Antibody Fv variants against an HTH cro/C1-type domain

The target was an HTH cro/C1-type domain-containing protein, or possibly one domain of it.

Target sequence: MTDLGLYLAKKSINKAEVSRRTGISKSRLSQLSGNDTTKLRADELYLIALAIDANPCELLREICKDLKLLRV

Starting Fv: VH: QVQLVQSGAEVKKPGSSVKVSCKASGGTFDNIVISWVRQAPGQGLEYLGYIFSAWDFDNYNEKFKGRVTITADKSTSTAYMELSSLRSEDTAVYYCARSNPSGHSSSTGMDVWGQGTMVTVSS VL: DVVMTQSPLSLPVTLGQPASISCRSSQSLLNGYRVNKLNWFQQRPGQSPRRLIYKADNKDSGVPDRFSGSGSGTDFTLKISRVEAEDVGVYYCMQSLTTPLTFGQGTKLEIK

A model of the two together, with the target as the first chain:
Amino acid sequence: MTDLGLYLAKKSINKAEVSRRTGISKSRLSQLSGNDTTKLRADELYLIALAIDANPCELLREICKDLKLLRV
Amino acid sequence: QVQLVQSGAEVKKPGSSVKVSCKASGGTFDNIVISWVRQAPGQGLEYLGYIFSAWDFDNYNEKFKGRVTITADKSTSTAYMELSSLRSEDTAVYYCARSNPSGHSSSTGMDVWGQGTMVTVSS
Amino acid sequence: DVVMTQSPLSLPVTLGQPASISCRSSQSLLNGYRVNKLNWFQQRPGQSPRRLIYKADNKDSGVPDRFSGSGSGTDFTLKISRVEAEDVGVYYCMQSLTTPLTFGQGTKLEIK
């Protein structure tokens, strides 16, 4: 399960409703939630955040929390 | 704190089926991933599959896809694993495991485990 | 499937001495967020597995400080700085990057 999947799970979000409001298929939402190799697009992030009444910046920070800049 | 309690040991004949239950207590069930793992006597751990109950999403190890069915009942906070067409090599302890929803784990990390269910397949 | 290879498979250790267990994956375990999807489990005799380490180097709550994880990509190590009697058991690495989730063969830690 991805960080996006965990975030959605903690908020008790309805997949069918997110699919309806965003136009993202249920299958795509399942891949985004369950498969760490599935890449999340910026437009998908934004639409999902809006559909769940979340701040897109807060969602971005949560799913990218482990990213670090390279040490130079 | 979430606990996982599994159904009791079973003795089965070859060709039959077994259904093991895993009941979650001490937390919500709606938004968790339940994984199933088995361990043959004296052997290592083997993944069977998982279910993401909140999203009706499941994944099975292809080795077992034709024989394993993983389901969940949200009303009873119980997950089930059914293995059909049993063979002697299916003799193992079967575990359920889940991610702790209050933790920072972002994976199917299996940080809470059931006590295990011994399934013996003998002629 | 991602193959996980542990070394050694049997690890006799003198009480109070360090122990080191290696785990190698057949492909990189880094996800798109540069997280190593590698976990370590301990199984004491007669017990269910217990997760020790997630994301290669993060200890779970209640795991003693003598345990540490390291490594990246394909090569990972679990270290015990001073082995205690309660550390006897089998240790497994597991990748959680892709399905099916796969475990190493296990390393049996015993006191000499």
């Amino acid at each position: 399960m991805t960080d996006l999947g965990l975030y959605l799970a903690k908020k008790s979000i309805n997949k069918a409703e997110v699919s309806r409001r965003t136009g993202i298929s249920k299958s795509r939402l399942s891949q985004l939630s369950g498969n760490d190799t599935t890449k999340l697009r910026a437009d998908e992030l934004y639409l999902i955040a809006l559909a769940i009444d979340a701040n897109p910046c807060e969602l971005l920070r949560e799913i990218c929390k482990d990213l670090k800049l390279l040490r130079v | 704190q979430v606990q996982l309690v599994q159904s009791g040991a079973e003795v089965k004949k070859p060709g039959s089926s077994v259904k093991v239950s895993c009941k979650a207590s001490g937390g919500t069930f709606d938004n968790i991933v339940i994984s199933w793992v088995r361990q043959a006597p004296g052997q290592g751990l083997e993944y069977l599959g998982y279910i993401f109950s909140a999203w009706d999403f499941d994944n099975y190890n292809e080795k077992f896809k034709g024989r394993v069915t993983i389901t969940a009942d949200k009303s009873t906070s119980t997950a089930y694993m059914e293995l059909s067409s049993l063979r002697s090599e299916d003799t193992a302890v079967y575990y359920c495991a889940r991610s702790n929803p209050s933790g920072h784990s972002s994976s199917t990390g299996m940080d809470v485990w059931g006590q295990g269910t011994m399934v013996t397949v003998s002629s | 499937d991602v193959v996980m290879t542990q070394s050694p498979l049997s690890l006799p250790v003198t009480l109070g001495q360090p122990a080191s267990i290696s785990c190698r994956s057949s492909q990189s375990l880094l996800n798109g967020y540069r997280v190593n999807k590698l976990n370590w489990f301990q199984q004491r005799p007669g017990q269910s597995p217990r997760r020790l380490i997630y994301k290669a180097d993060n200890k779970d709550s209640g795991v003693p400080d003598r345990f540490s994880g390291s490594g990246s990509g394909t090569d990972f190590t679990l270290k015990i700085s001073r082995v205690e009697a309660e550390d006897v058991g089998v240790y497994y690495c597991m990748q959680s990057l892709t399905t099916p989730l796969t475990f190493g063969q296990g390393t049996k830690l015993e006191i000499k």

The site had three parts. The heavy chain met M1 and a patch around L8, A9, K15 and S30, while the light chain covered the D36–T37 loop and the stretch from I63 to L67. Target residues carry no prefix, antibody residues carry H: or L:, and numbering is sequential along each chain. All structures and outcomes here were computed, and no affinity was measured. Each variant was made from the best design so far, called the parent.

1. H:A54N and H:F57D changed CDR-H2, where the alanine had no lasting contact and the phenylalanine lay against S30. Set against the parent, this variant was predicted to bind better, and both edits were carried forward. H:N54 reached S12, while H:D57 formed a salt bridge with K15 and a hydrogen bond to S30. Polar side chains probably suited this polar edge of the patch.

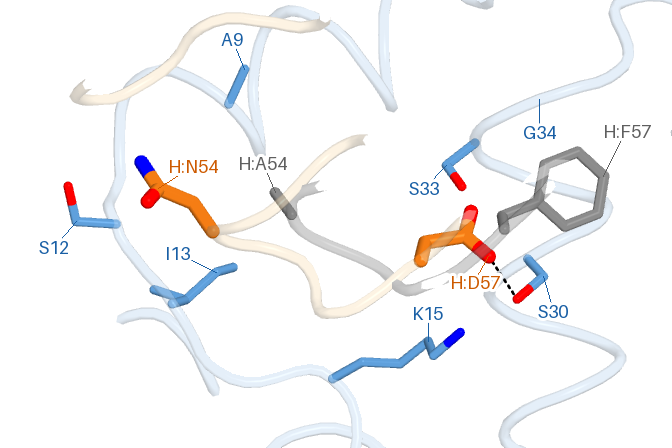
H:F57D and H:A54N near S12, K15 and S30, with old side chains gray, new ones orange and target residues blue. Throughout, dashed lines are the polar contacts of just the one model drawn; the text goes by what most predictions agree on, which may be fewer bonds.

2. H:S106T altered a CDR-H3 serine that grazed L6, and L:Y33G removed a CDR-L1 ring resting on I63, C64 and L67. Owing to the pair, the modelled complex weakened greatly, and the parent stayed. No reliable pose emerged. Glycine would leave that hydrophobic cluster uncovered, a plausible cause, although the edits were not separated.

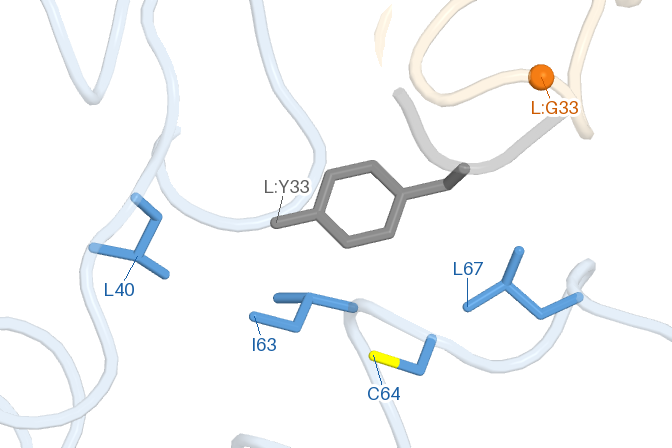
L:Y33G laid onto the parent's pose, beside L40, I63, C64 and L67.

3. H:N31F replaced a CDR-H1 asparagine that contacted A9 and hydrogen-bonded to S12 and the K10 backbone. H:S107Y enlarged a CDR-H3 serine that brushed M1, D3 and L6. Following these edits, predicted binding was about the same, and neither was kept. H:F31 made no steady contact and H:Y107 only skimmed L6. H:I32 gained A9 as H:Y50 lost M1, so gains and losses may have cancelled.

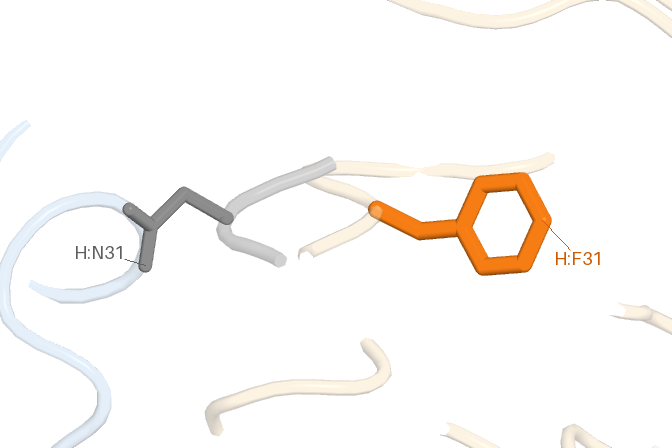
H:N31F with the parent laid onto the new pose, and no target residue near enough to draw.

4. H:W55M came with H:S107L, at the same peripheral serine. The CDR-H2 tryptophan had touched L8, I13, N14, K15, V18 and L29 and hydrogen-bonded to S33. Compared with the parent, the variant was predicted to bind far worse and was dropped. It could not be placed with confidence, so no contacts showed whether the lost ring, the leucine or their combination was responsible.

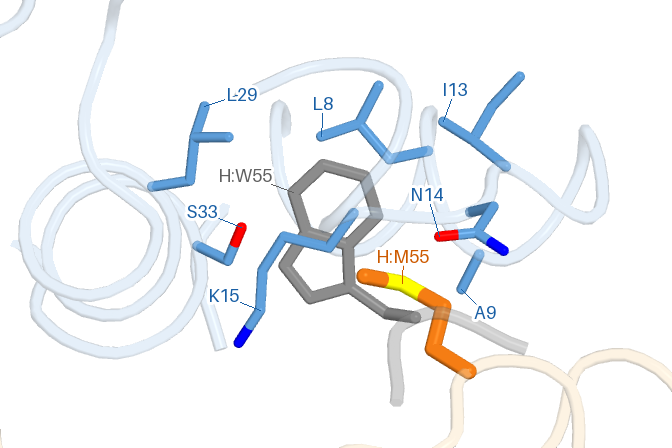
H:W55M among L8, I13, N14, K15, L29 and S33.

5. L:Y33L and L:R34V changed the tyrosine over I63, C64 and L67 and its neighbour, which lay on L67 and hydrogen-bonded to the K68 backbone. With both edits, the computed complex became much weaker, and the parent stood. There was no trustworthy pose. Shorter aliphatic side chains probably could not replace the ring's broad face and the arginine's polar reach.

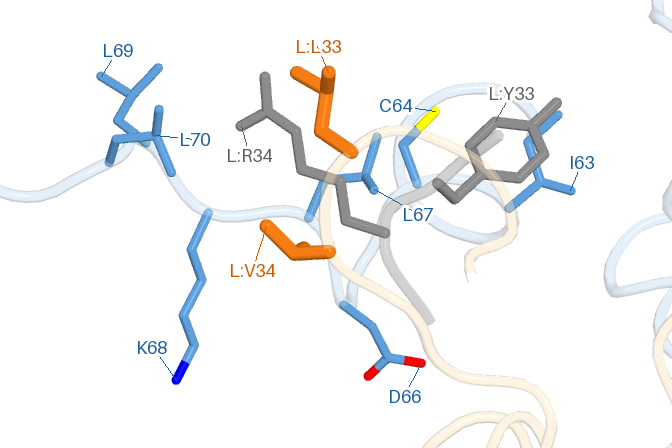
L:Y33L and L:R34V beside I63, C64, L67 and K68.

6. H:D56G changed a CDR-H2 residue whose backbone hydrogen-bonded to K15, and H:P101D a CDR-H3 proline against K10. After these edits, the complex showed essentially unchanged predicted binding, and the parent was retained. H:G56 only grazed K15 and H:D101 had no stable partner. A new backbone hydrogen bond between H:W55 and K15 may have compensated.

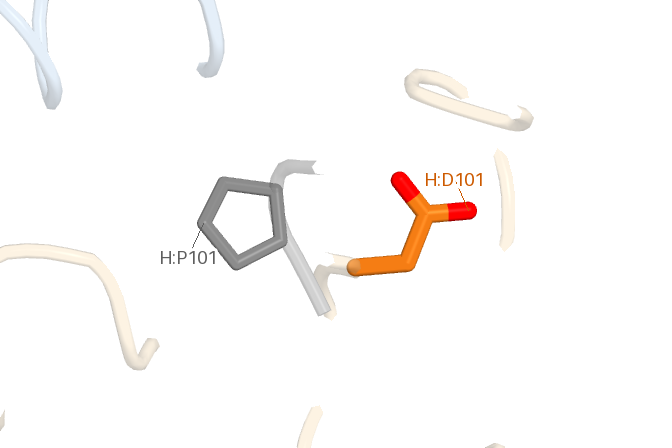
H:P101D with the parent overlaid on the new pose, and no target residue within drawing range.

7. L:L97I and L:L101Y lay in CDR-L3. The first leucine touched D36 and T37, with a backbone hydrogen bond to D36, and the second had no steady contact. Against the parent, predicted binding was superior, and this variant became the parent. L:I97 kept the D36 interactions but lost T37, while L:Y101 hydrogen-bonded to the M1 backbone. Tyrosine's length and hydroxyl offered a likely explanation, though neither edit was tested alone.

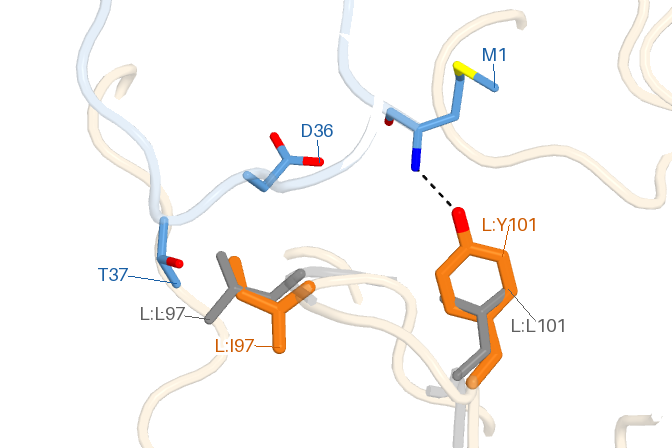
L:L97I and L:L101Y with M1, D36 and T37.

8. L:Y33N put a small amide where the ring covered I63, C64 and L67, and L:T98P replaced a CDR-L3 threonine that brushed N35. As a result of the two, the modelled complex weakened sharply, and both were discarded. The pose was uncertain. Asparagine would be a poor match for the hydrophobic cluster, and proline may also have distorted CDR-L3.

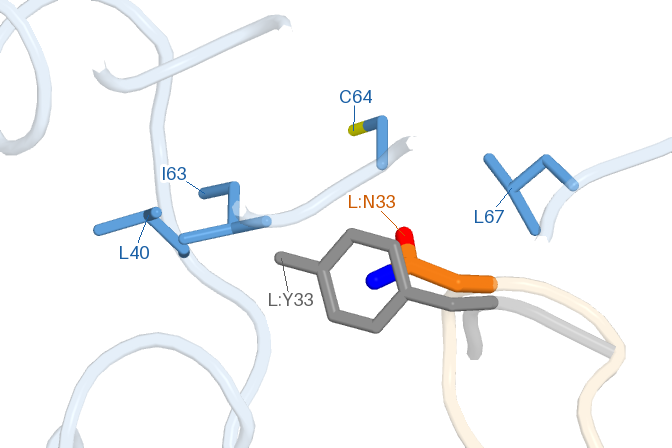
L:Y33N facing L40, I63, C64 and L67.

9. H:N31W replaced the asparagine on A9 and K10, and L:K37H a CDR-L1 lysine salt-bridged to D36. Following this pair, predicted binding was severely impaired, and the parent stayed. H:W31 found no lasting contact, and L:H37 held D36 by a hydrogen bond without the salt bridge. L:N31 also lost its packing against D36, and H:S107 its hydrogen bond to D3. A shorter, mostly neutral histidine probably served D36 less well.

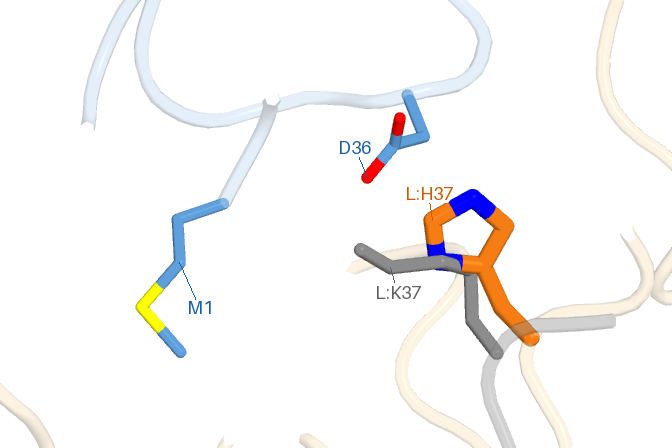
L:K37H beside M1 and D36.

10. H:S106R and L:S96F enlarged two serines, the first grazing L6 and the second, in CDR-L3, grazing M1 and D36. Set beside the parent, the variant was predicted to be inferior and was not kept. The arginine had no steady partner and the phenylalanine gained nothing. The L:K55–D66 salt bridge disappeared, as did the H:W55–S33 and H:S107–D3 contacts, suggesting that the extra bulk shifted the fit.

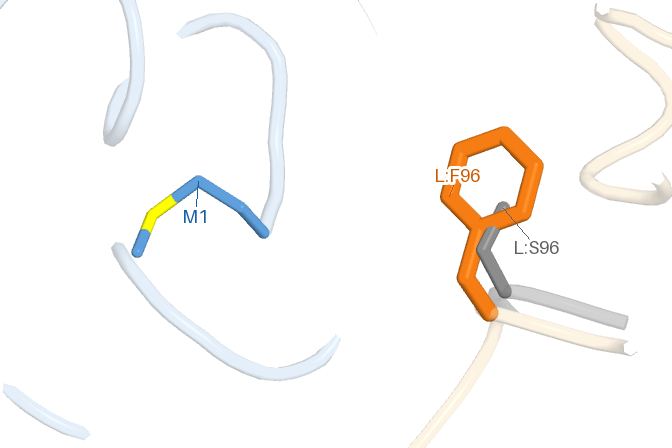
L:S96F next to M1.

11. H:D30N changed a CDR-H1 residue that skimmed A9. L:K55N changed a CDR-L2 lysine that paired with D66 but also sat near the like-charged K65. Owing to these edits, the computed complex weakened, and the parent remained. H:N30 had no stable contact, L:N55 scarcely reached D66, and CDR-L1 lost contacts with I63, D66 and L67. The salt bridge was probably worth more than any relief from repulsion.

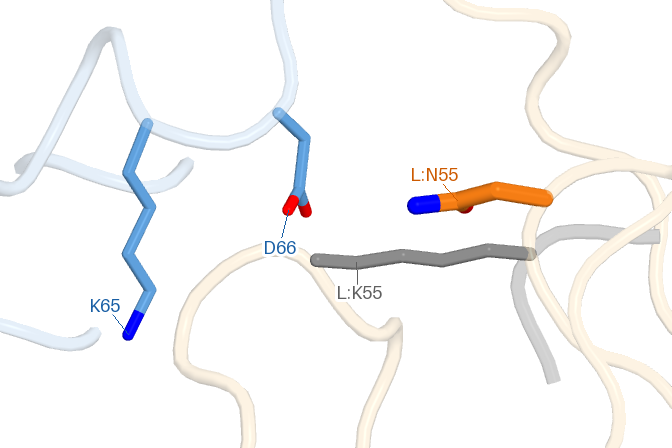
L:K55N near K65 and D66.

12. H:W55F shrank the ring that touched L8, N14, K15, V18, L29 and S33, and H:D57L removed the carboxylate paired with K15. After both edits, predicted binding was little changed, and neither was adopted. H:F55 gave up L29 and S33 but added I13, and H:L57 lay against K15, S30 and S33. H:D58 took over the K15 salt bridge, which may have cushioned the change.

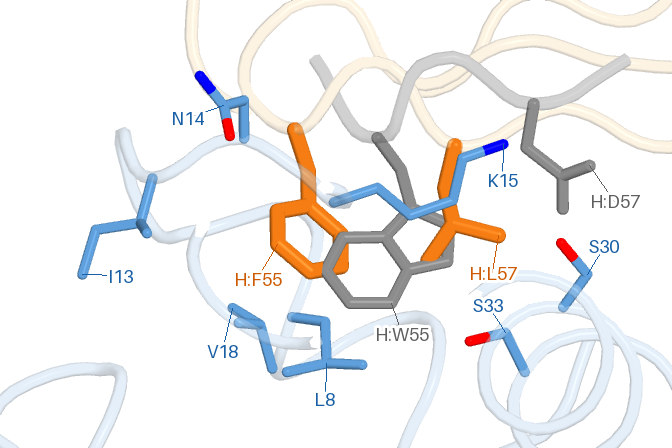
H:W55F and H:D57L with L8, K15, V18, S30 and S33.

13. H:V33G removed a CDR-H1 side chain resting on M1, and H:F52S a CDR-H2 ring on M1, G5 and A9. Relative to the parent, the variant's computed binding was worse, and it was dropped. H:G33 lost contact and H:S52 only brushed M1 and A9. Neighbours picked up A9 and S33, but apparently could not offset the lost packing around M1.

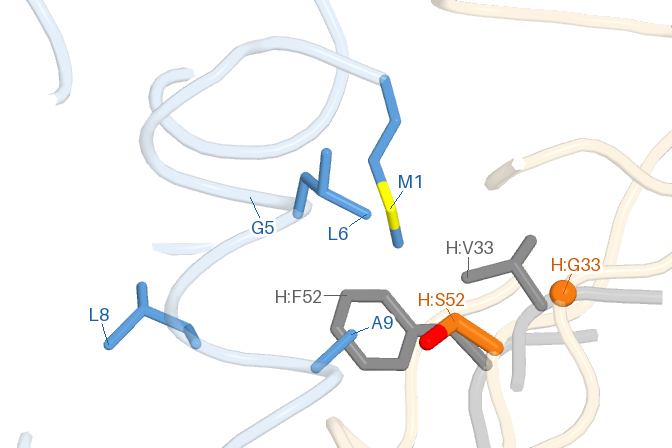
H:V33G and H:F52S around M1, G5 and A9.

14. H:N31E and H:W55D put acids in place of the asparagine on A9 and K10 and the tryptophan on the L8–K15 patch. With this pair, the modelled complex held about as well as before, and the parent was kept. H:E31 retained K10, while H:D55 had no steady contact. L:K37 gained the M1 backbone and L:T99 gained G34 and N35, but the contacts did not fully explain why losing so large a ring was tolerated.

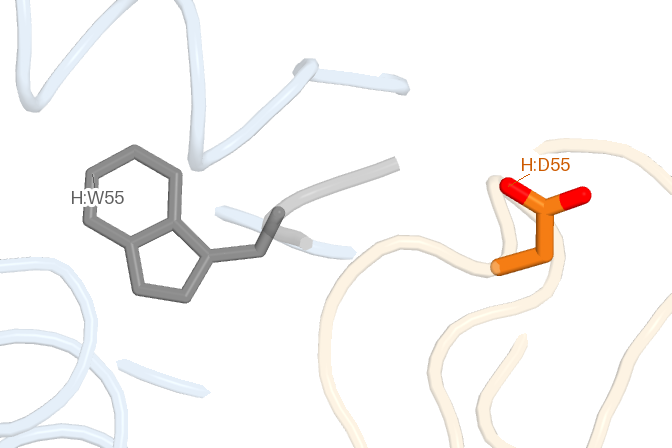
H:W55D with the parent laid onto the new pose, and no target residue close enough to show.

15. H:D30S changed the aspartate grazing A9, and L:Y33V the tyrosine on I63, C64 and L67. Following these edits, the complex showed impaired predicted binding, and the parent stood. H:S30 skimmed A9 and S12, while L:V33 kept C64 and L67 but missed I63. Valine seemed suitably hydrophobic but too short to span the cluster.

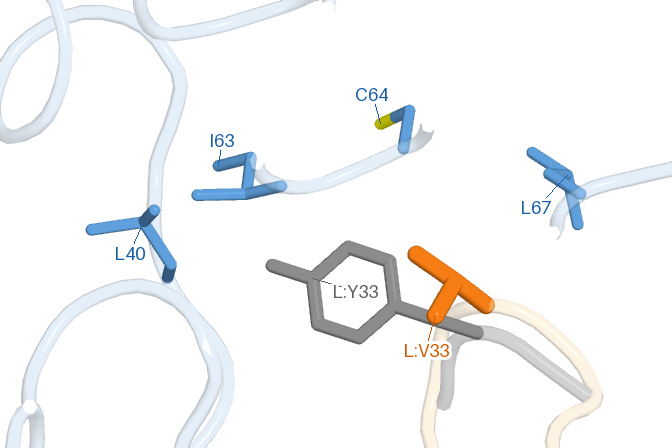
L:Y33V beside L40, I63, C64 and L67.

16. H:F52N replaced the ring on M1, G5 and A9, and H:W55Y the tryptophan spanning L8, N14, K15, V18, L29 and S33. Set against the parent, this variant was predicted to bind far better, and both edits were kept. H:N52 stayed on A9 and hydrogen-bonded to the G5 backbone. H:Y55 kept L8, N14, K15 and V18 and made a backbone hydrogen bond with K15. H:D57 settled against K15 and S30, and L:K37 reached the M1 backbone. Together, the smaller side chains may have let CDR-H2 seat more closely.

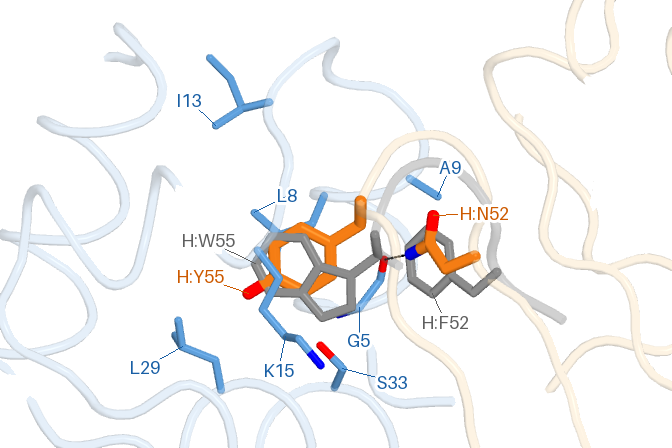
H:F52N and H:W55Y with G5, L8, A9 and K15.

The best design was variant 16, carrying H:F52N, H:A54N, H:W55Y, H:F57D, L:L97I and L:L101Y. Its interface was modelled with confidence, and its predicted binding was far better than that of the starting Fv.

Final Fv: VH: QVQLVQSGAEVKKPGSSVKVSCKASGGTFDNIVISWVRQAPGQGLEYLGYINSNYDDDNYNEKFKGRVTITADKSTSTAYMELSSLRSEDTAVYYCARSNPSGHSSSTGMDVWGQGTMVTVSS VL: DVVMTQSPLSLPVTLGQPASISCRSSQSLLNGYRVNKLNWFQQRPGQSPRRLIYKADNKDSGVPDRFSGSGSGTDFTLKISRVEAEDVGVYYCMQSITTPYTFGQGTKLEIK

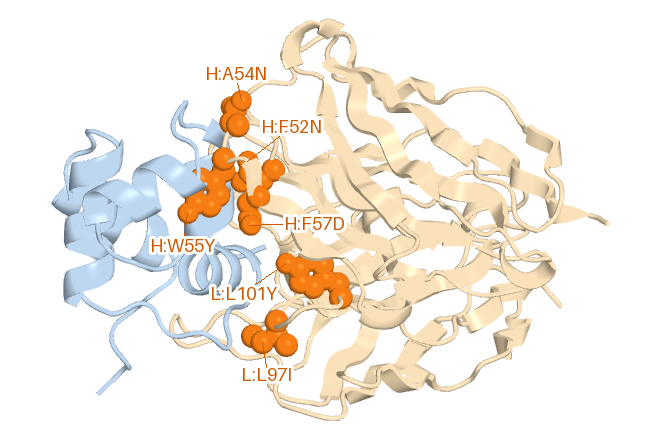
The final complex, with the target pale blue, the binder pale orange and side chains that differ from the start as orange spheres.

In CDR-H2, the predictions favored compact polar side chains: H:N52 and H:N54 for the G5 and A9 backbone, and H:D57 for K15 and S30. H:Y55 covered L8 and V18, although a ring there was not indispensable. Around M1, they favored packing from H:V33 and H:Y50, with L:Y101 bonding to the backbone. Elsewhere on the light chain, they favored the aromatic L:Y33 across I63, C64 and L67, L:I97 against D36, and the positive charges of L:K37 and L:K55 opposite D36 and D66.

The predictions argued against shrinking L:Y33, neutralizing either lysine, stripping H:V33 and H:F52 together, or adding bulk at both H:S106 and L:S96. Because every variant carried two edits, these preferences for single positions remain inferences.